Nanobody edits against a Burkholderia antitoxin

A surface that mixes oily side chains, charged groups and exposed backbone poses a chemical problem: a binder must displace water without leaving polar atoms short of partners. Here that surface spans helices and loops of the Burkholderia antitoxin Xre/MbcA/ParS-like toxin-binding domain-containing protein, and the binder is a 116-residue nanobody. All structures and binding effects below come from computation, not from experiment.

Target sequence: MNACRCGACRSDCMIKRLPDDVWNRLVSLVQQMVDESGEPEGFDARKWLCTWLHEEVPSLGWKKPVAYLDTTDGEALVIATLKSLQSGAYR

Starting nanobody: QLQLVESGGGLVQAGGSLRLSCTASGSSKNMGWFRQGPGKEREFVAVINVDFGFKYYVDSVKGRFTISRDNAKNTLYLQMNSLKSEDTAVYYCAAALGFYDDYGYWGKGTRVTVSS

This is the structural model for those sequences.
């Protein structure tokens, strides 16, 4: 069984099957968001994404973001969902 | 059940400072301070996204109030400087478990009175 890319093995891990370019794009996006607007000290984008990609998200119909990453349209939806966290739309 | 306990309220002269604290019994994704002045509706003051550190303030407190969090102590702070009489209110700590959840967990509040 391949370990998850975040260094932790989860029984429900789907990240190990993602293409490298998809994974790297999401990691880079989250790191950029934190660098621009957040507190990057001590933040681990890979570890954060490992958790978040498996959480049920309301704007995705309470589905896990990782389930959308097998299509170009699904990845775009996940990216938009991530960017909404940076904009502060949820106050 | 997430429990939130505020402290640090009191009576202070205009121009003075206070630091509010809120200790949480568990994890959440958004935490913030809200306040309710006499005869007014409760209003947003400041919020912080726990994972990223994104911070947001109502315009009337920008430059005067600073929200911060100590992850090790699971404690939220509000540093209030240059206090004005219009800052008089009961200040509530609030939390949302998920990034997209409404603020469903509230402390009992701590009273701040700013005298002229």

Numbering runs sequentially along each chain, not by an antibody scheme. Every edit is in the binder and is made on the reference, the best design so far, which is initially the starting nanobody.

1. Binder F54 rests against target M33, V34, S37, G38, L85 and Q86. Would F54Y leave the nanobody binding any differently from the reference? Result: Yes, more weakly, by prediction. No reliable pose emerges, but the added hydroxyl may be hard to accommodate in this partly oily patch.

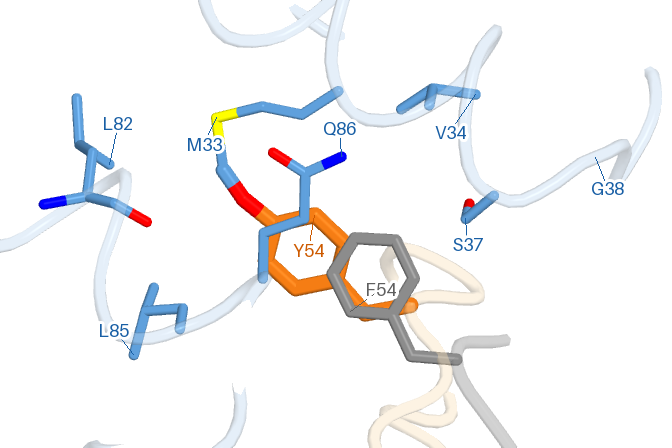
F54Y near target M33, V34 and L85, with the old side chain gray, the new one orange and target residues blue. Dashes in these pictures mark polar contacts in a single prediction; some don't hold up in repeat predictions, and the text doesn't count them.

2. Does F54L, replacing the same ring beside target M33 and L85, give better affinity than the reference has? Result: No, poorer predicted affinity. Leucine's placement is uncertain. It is still hydrophobic, so the flat shape of phenylalanine probably matters too.

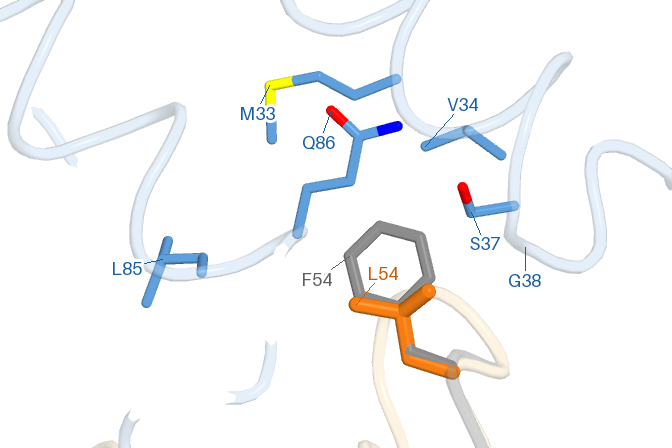
F54L laid onto the reference pose, near target M33, V34 and L85.

3. Would F54Q, at that same contact with the target's helices, tighten or loosen the grip? Result: Loosen it, in the model. The new contacts are unresolved, but a flexible polar amide is plausibly a poor substitute for a nonpolar ring.

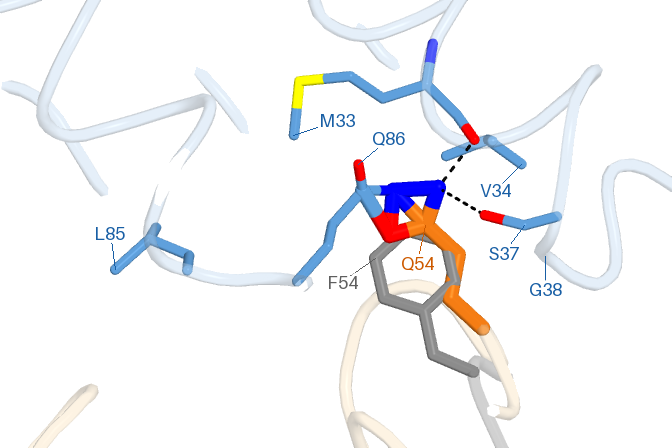
F54Q beside target M33, S37 and Q86.

4. Binder F52 nestles among target V34, F43, W48 and L85, with a backbone-to-backbone hydrogen bond to E39, while binder Y100 meets target V57, P58 and L85. Would F52K/Y100P change binding? Result: Yes, it is predicted to weaken. The complex is not placed reliably. Burying lysine's charge or constraining the loop with proline could each be responsible.

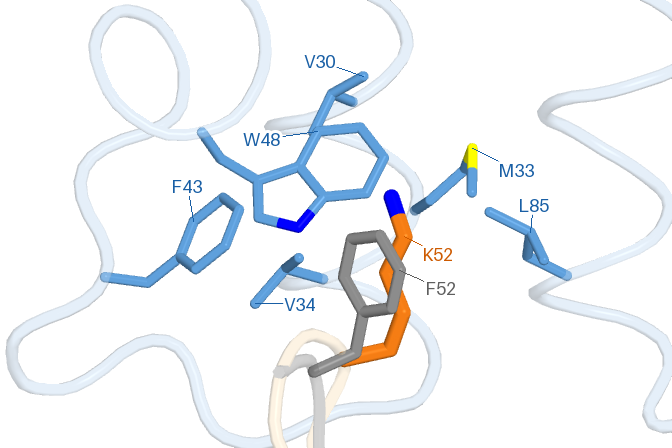
F52K overlaid on the reference pose among target V34, F43 and W48.

5. Binder Y103 has no lasting contact with the target. Does Y103E improve affinity? Result: No, computed affinity is poorer. There is no dependable pose, and the contacts do not explain the loss.

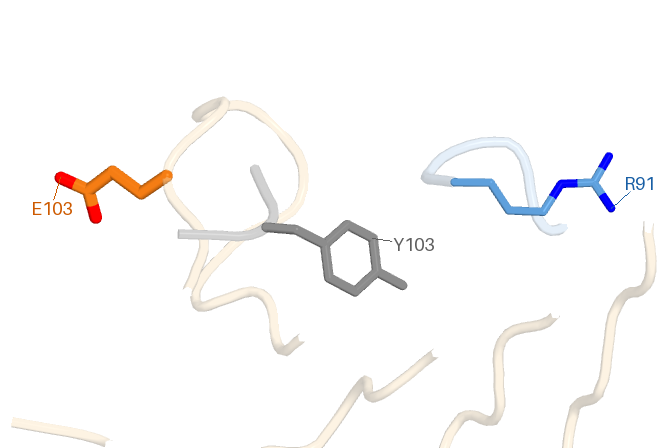
Y103E superimposed on the reference pose near target R91.

6. Binder G53 only grazes target S37, G38 and E39. Would G53R tighten or loosen the grip? Result: It is expected to loosen it. The arrangement is uncertain, but arginine may crowd the target, or the binder's loop may need glycine's backbone freedom.

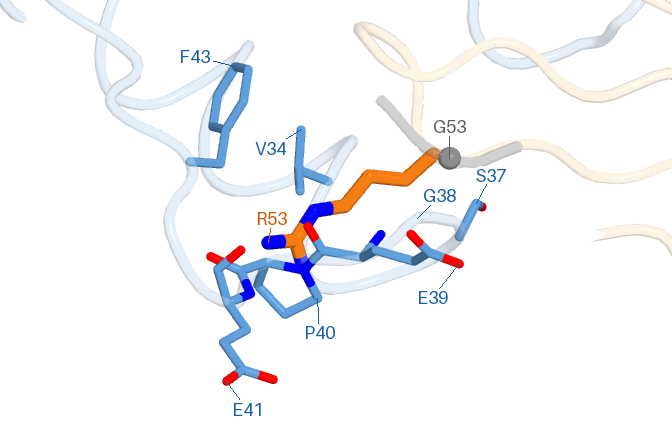
G53R laid onto the reference pose beside target S37, G38 and E39.

7. Binder V47 makes no consistent target contact. Would V47Y leave the nanobody binding any differently? Result: Yes, more weakly, as modelled. With no trustworthy pose, the contacts offer no explanation, though the larger ring may simply lack room.

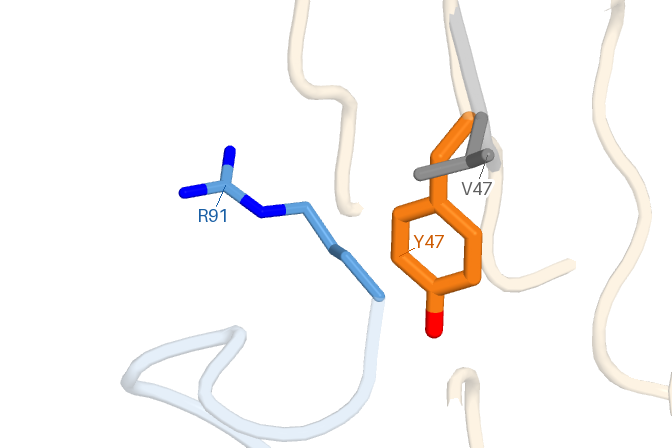
V47Y overlaid on the reference pose near target R91.

8. Does F52Y, altering the ring surrounded by target V34, F43, W48 and L85, give better affinity? Result: No, poorer predicted affinity. Tyrosine's position is unsettled, but its hydroxyl would probably give up water without finding a partner among these side chains.

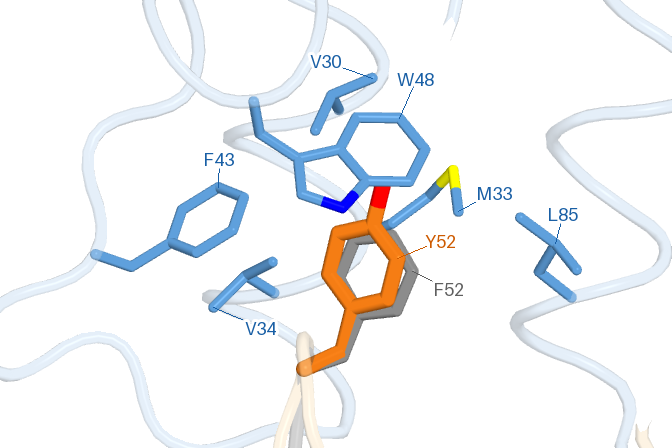
F52Y superimposed on the reference pose among target F43, W48 and L85.

9. Binder F99 leans on target W48 and W52. Would F99Y tighten or loosen the grip? Result: Tighten it, by prediction, and this design becomes the reference. Y99 hydrogen-bonds to target W48 and lies against W48 and L85. The hydroxyl likely helps here because it has a partner.

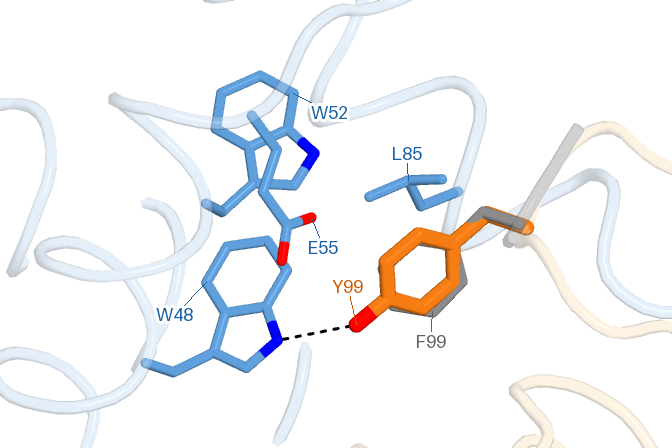
F99Y with target W48, W52, E55 and L85.

10. Binder D51 touches target W48 and hydrogen-bonds to it. Would D51L make binding differ from that of the new reference? Result: Yes, it is predicted to be far weaker. No clear pose is found. A bulkier, wholly nonpolar side chain may suit this spot poorly.

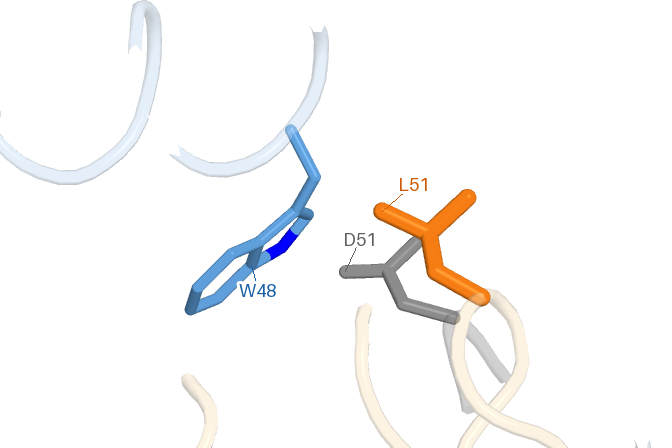
D51L beside target W48.

11. Does D51N, at the same contact with target W48, give better affinity? Result: No, much poorer computed affinity. The pose is again doubtful. Asparagine keeps aspartate's size while changing its charge and hydrogen-bonding pattern, but the contacts do not establish why the loss is so large.

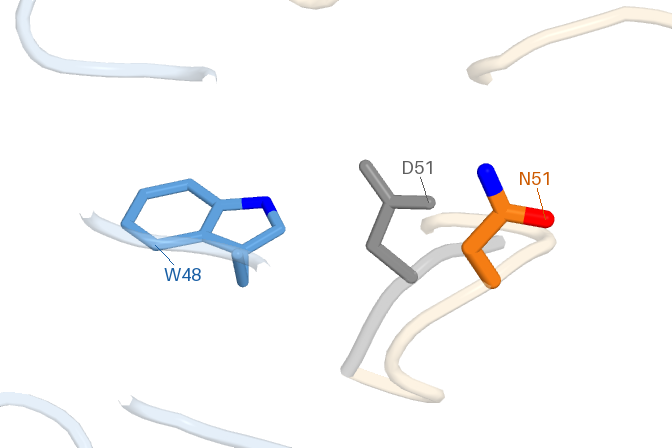
D51N next to target W48.

12. Would F52D, replacing the ring amid target V34, F43, W48 and L85, tighten or loosen the grip? Result: Loosen it greatly, in the model. New contacts cannot be assigned, but a short, charged side chain would likely underfill this hydrophobic pocket and be costly to bury.

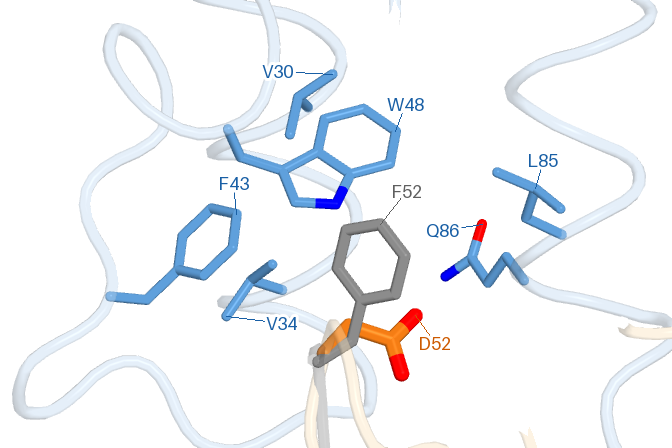
F52D laid onto the reference pose among target V34, F43 and W48.

13. Binder N30 just brushes target A89. Would N30R leave the nanobody binding any differently? Result: Yes, far more strongly, by prediction, so N30R joins F99Y in the reference. R30 hydrogen-bonds to the backbone of target Y90 and R91 and rests on Y90. Binder F44 shifts from target Y90 to R91, binder V47 also meets R91, and binder Y100 gains contact with target Y90. Arginine's reach and hydrogen-bond donors probably settle the end of the target chain against the nanobody.

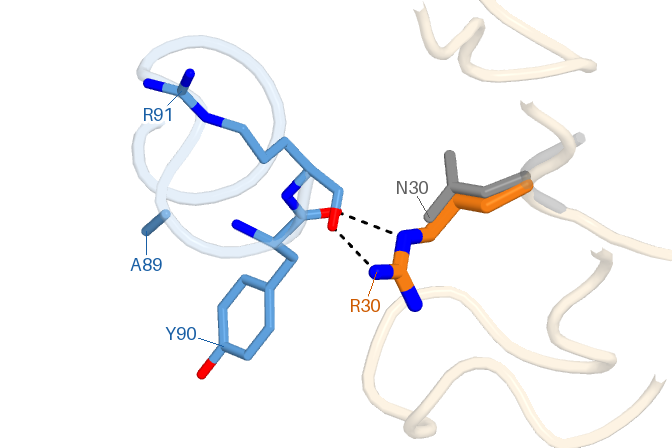
N30R with target A89, Y90 and R91.

14. Binder R30 holds the backbone of target Y90 and R91, while binder Y99 bonds to target W48 and touches L85. Does R30Y/Y99F improve affinity? Result: No, predicted affinity is far poorer. Y30 merely skims target L85 and R91, and F99 touches W48 without a hydrogen bond. Binder F44 and V47 lose target R91, and binder Y56 loses its bond to the target G88 backbone. Both edits remove hydrogen bonds, so both may contribute.

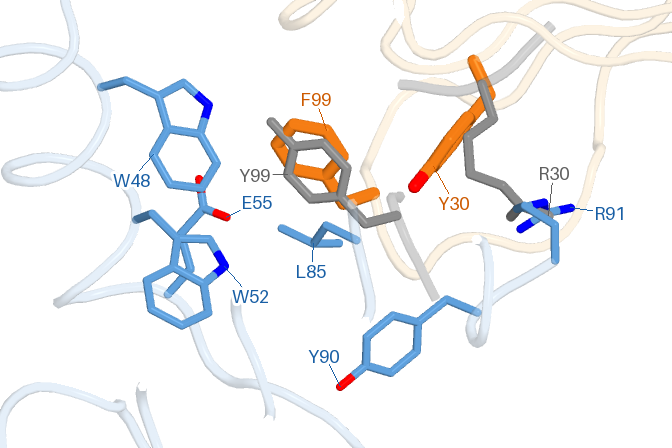
R30Y/Y99F with target W48, L85, Y90 and R91.

15. Binder R30 engages the target's tail, and binder F54 now covers target M33, S37, G38, L85 and Q86. Would R30E/F54W tighten or loosen the grip? Result: It is expected to loosen it sharply. No convincing pose results. Glutamate cannot donate arginine's hydrogen bonds and tryptophan may be oversized, but their effects cannot be separated.

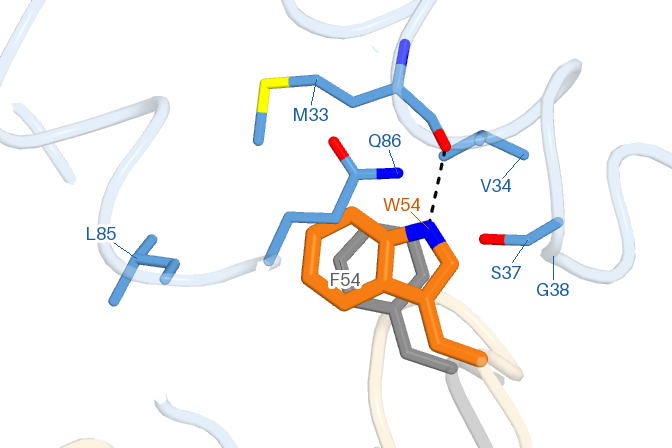
F54W near target M33, G38 and L85.

16. Binder Y103 now lies against target R91, whose backbone bonds to binder R30. Would R30D/Y103D change binding? Result: Yes, modelled binding is far weaker. The geometry is unresolved. Acids might seem suited to a target arginine, but any attraction is probably outweighed by lost backbone bonds, lost ring packing or both.

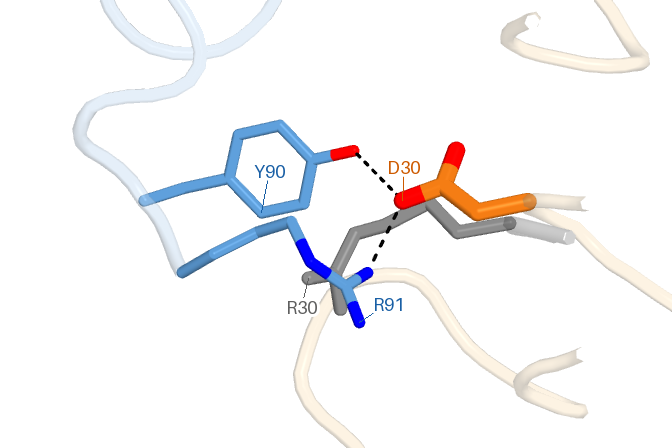
R30D beside target Y90 and R91.

17. In the reference, binder D51 touches target W48, now without a hydrogen bond. Binder Y56 bonds to the backbone of target Q86 and G88 and contacts S87, G88 and R91. Does D51T/Y56H give better affinity? Result: Yes, better predicted affinity, and both edits enter the reference. T51 stays against target W48, while H56 touches only G88. These sparser contacts do not explain the gain, and neither edit can be credited alone.

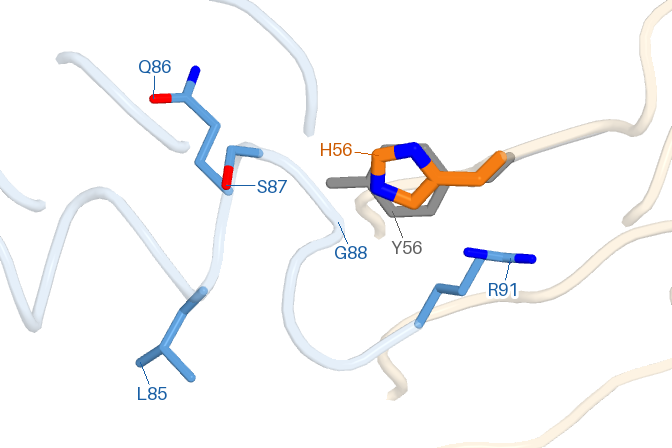
Y56H with target Q86, S87, G88 and R91.

18. Binder F52 occupies the pocket of target V34, F43, W48 and L85, and binder H56 touches target G88. Would F52L/H56Y tighten or loosen the grip? Result: Loosen it, by prediction, so the reference stands. L52 keeps the same neighbours and the backbone bond to target E39. Y56 bonds to the backbone of target L85, Q86 and G88 and packs more widely, and binder Y99 gains target W52. Leucine may fill the pocket less well, or histidine may be preferable at position 56. Either way, added contacts do not guarantee a better design.

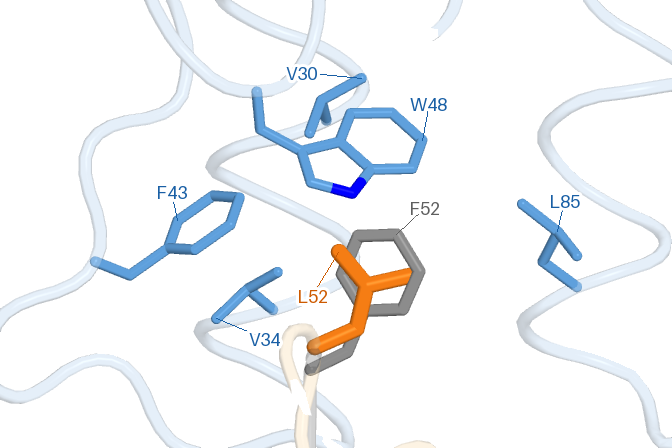
F52L among target V34, F43, W48 and L85.

The best overall is design 17, which carries N30R/D51T/Y56H/F99Y. Its interface is modelled with confidence, and it is predicted to bind far more strongly than the starting nanobody.

Final sequence: QLQLVESGGGLVQAGGSLRLSCTASGSSKRMGWFRQGPGKEREFVAVINVTFGFKHYVDSVKGRFTISRDNAKNTLYLQMNSLKSEDTAVYYCAAALGYYDDYGYWGKGTRVTVSS

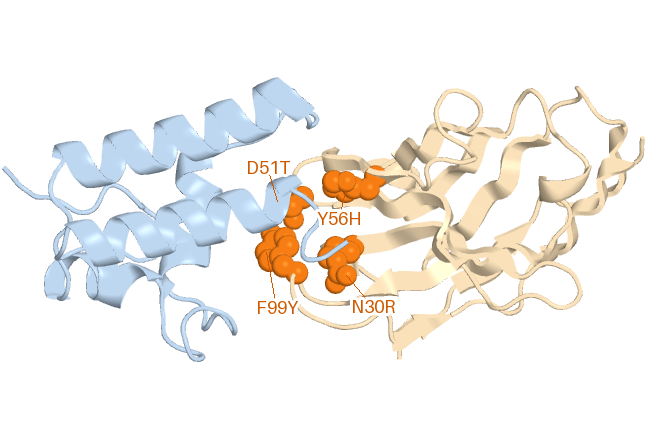
The final complex, with the target pale blue, the binder pale orange and side chains that differ from the start as orange spheres.

For this target, the predictions favor an aromatic core with well-placed polar groups around it. Phenylalanine is preferred at binder position 52, in the pocket of target V34, F43, W48 and L85, and at binder position 54, against target M33 and L85. Tyrosine suits binder position 99, where it bonds to target W48, and arginine suits position 30, where it reaches the backbone of target Y90 and R91. Binder T51 and H56 are favored as a pair. In support, binder Y100 bonds to target W52 and covers V57, P58, L85 and Y90, binder K55 forms a salt bridge with target E39, and binder F44, V47 and Y103 gather around target R91.

The predictions disfavor tyrosine or aspartate at binder position 52, tyrosine, leucine or glutamine at 54, and leucine or asparagine at 51. They also argue against the bulk of V47Y and G53R and against an acid at 103, and every paired edit that gives up binder R30 fares far worse.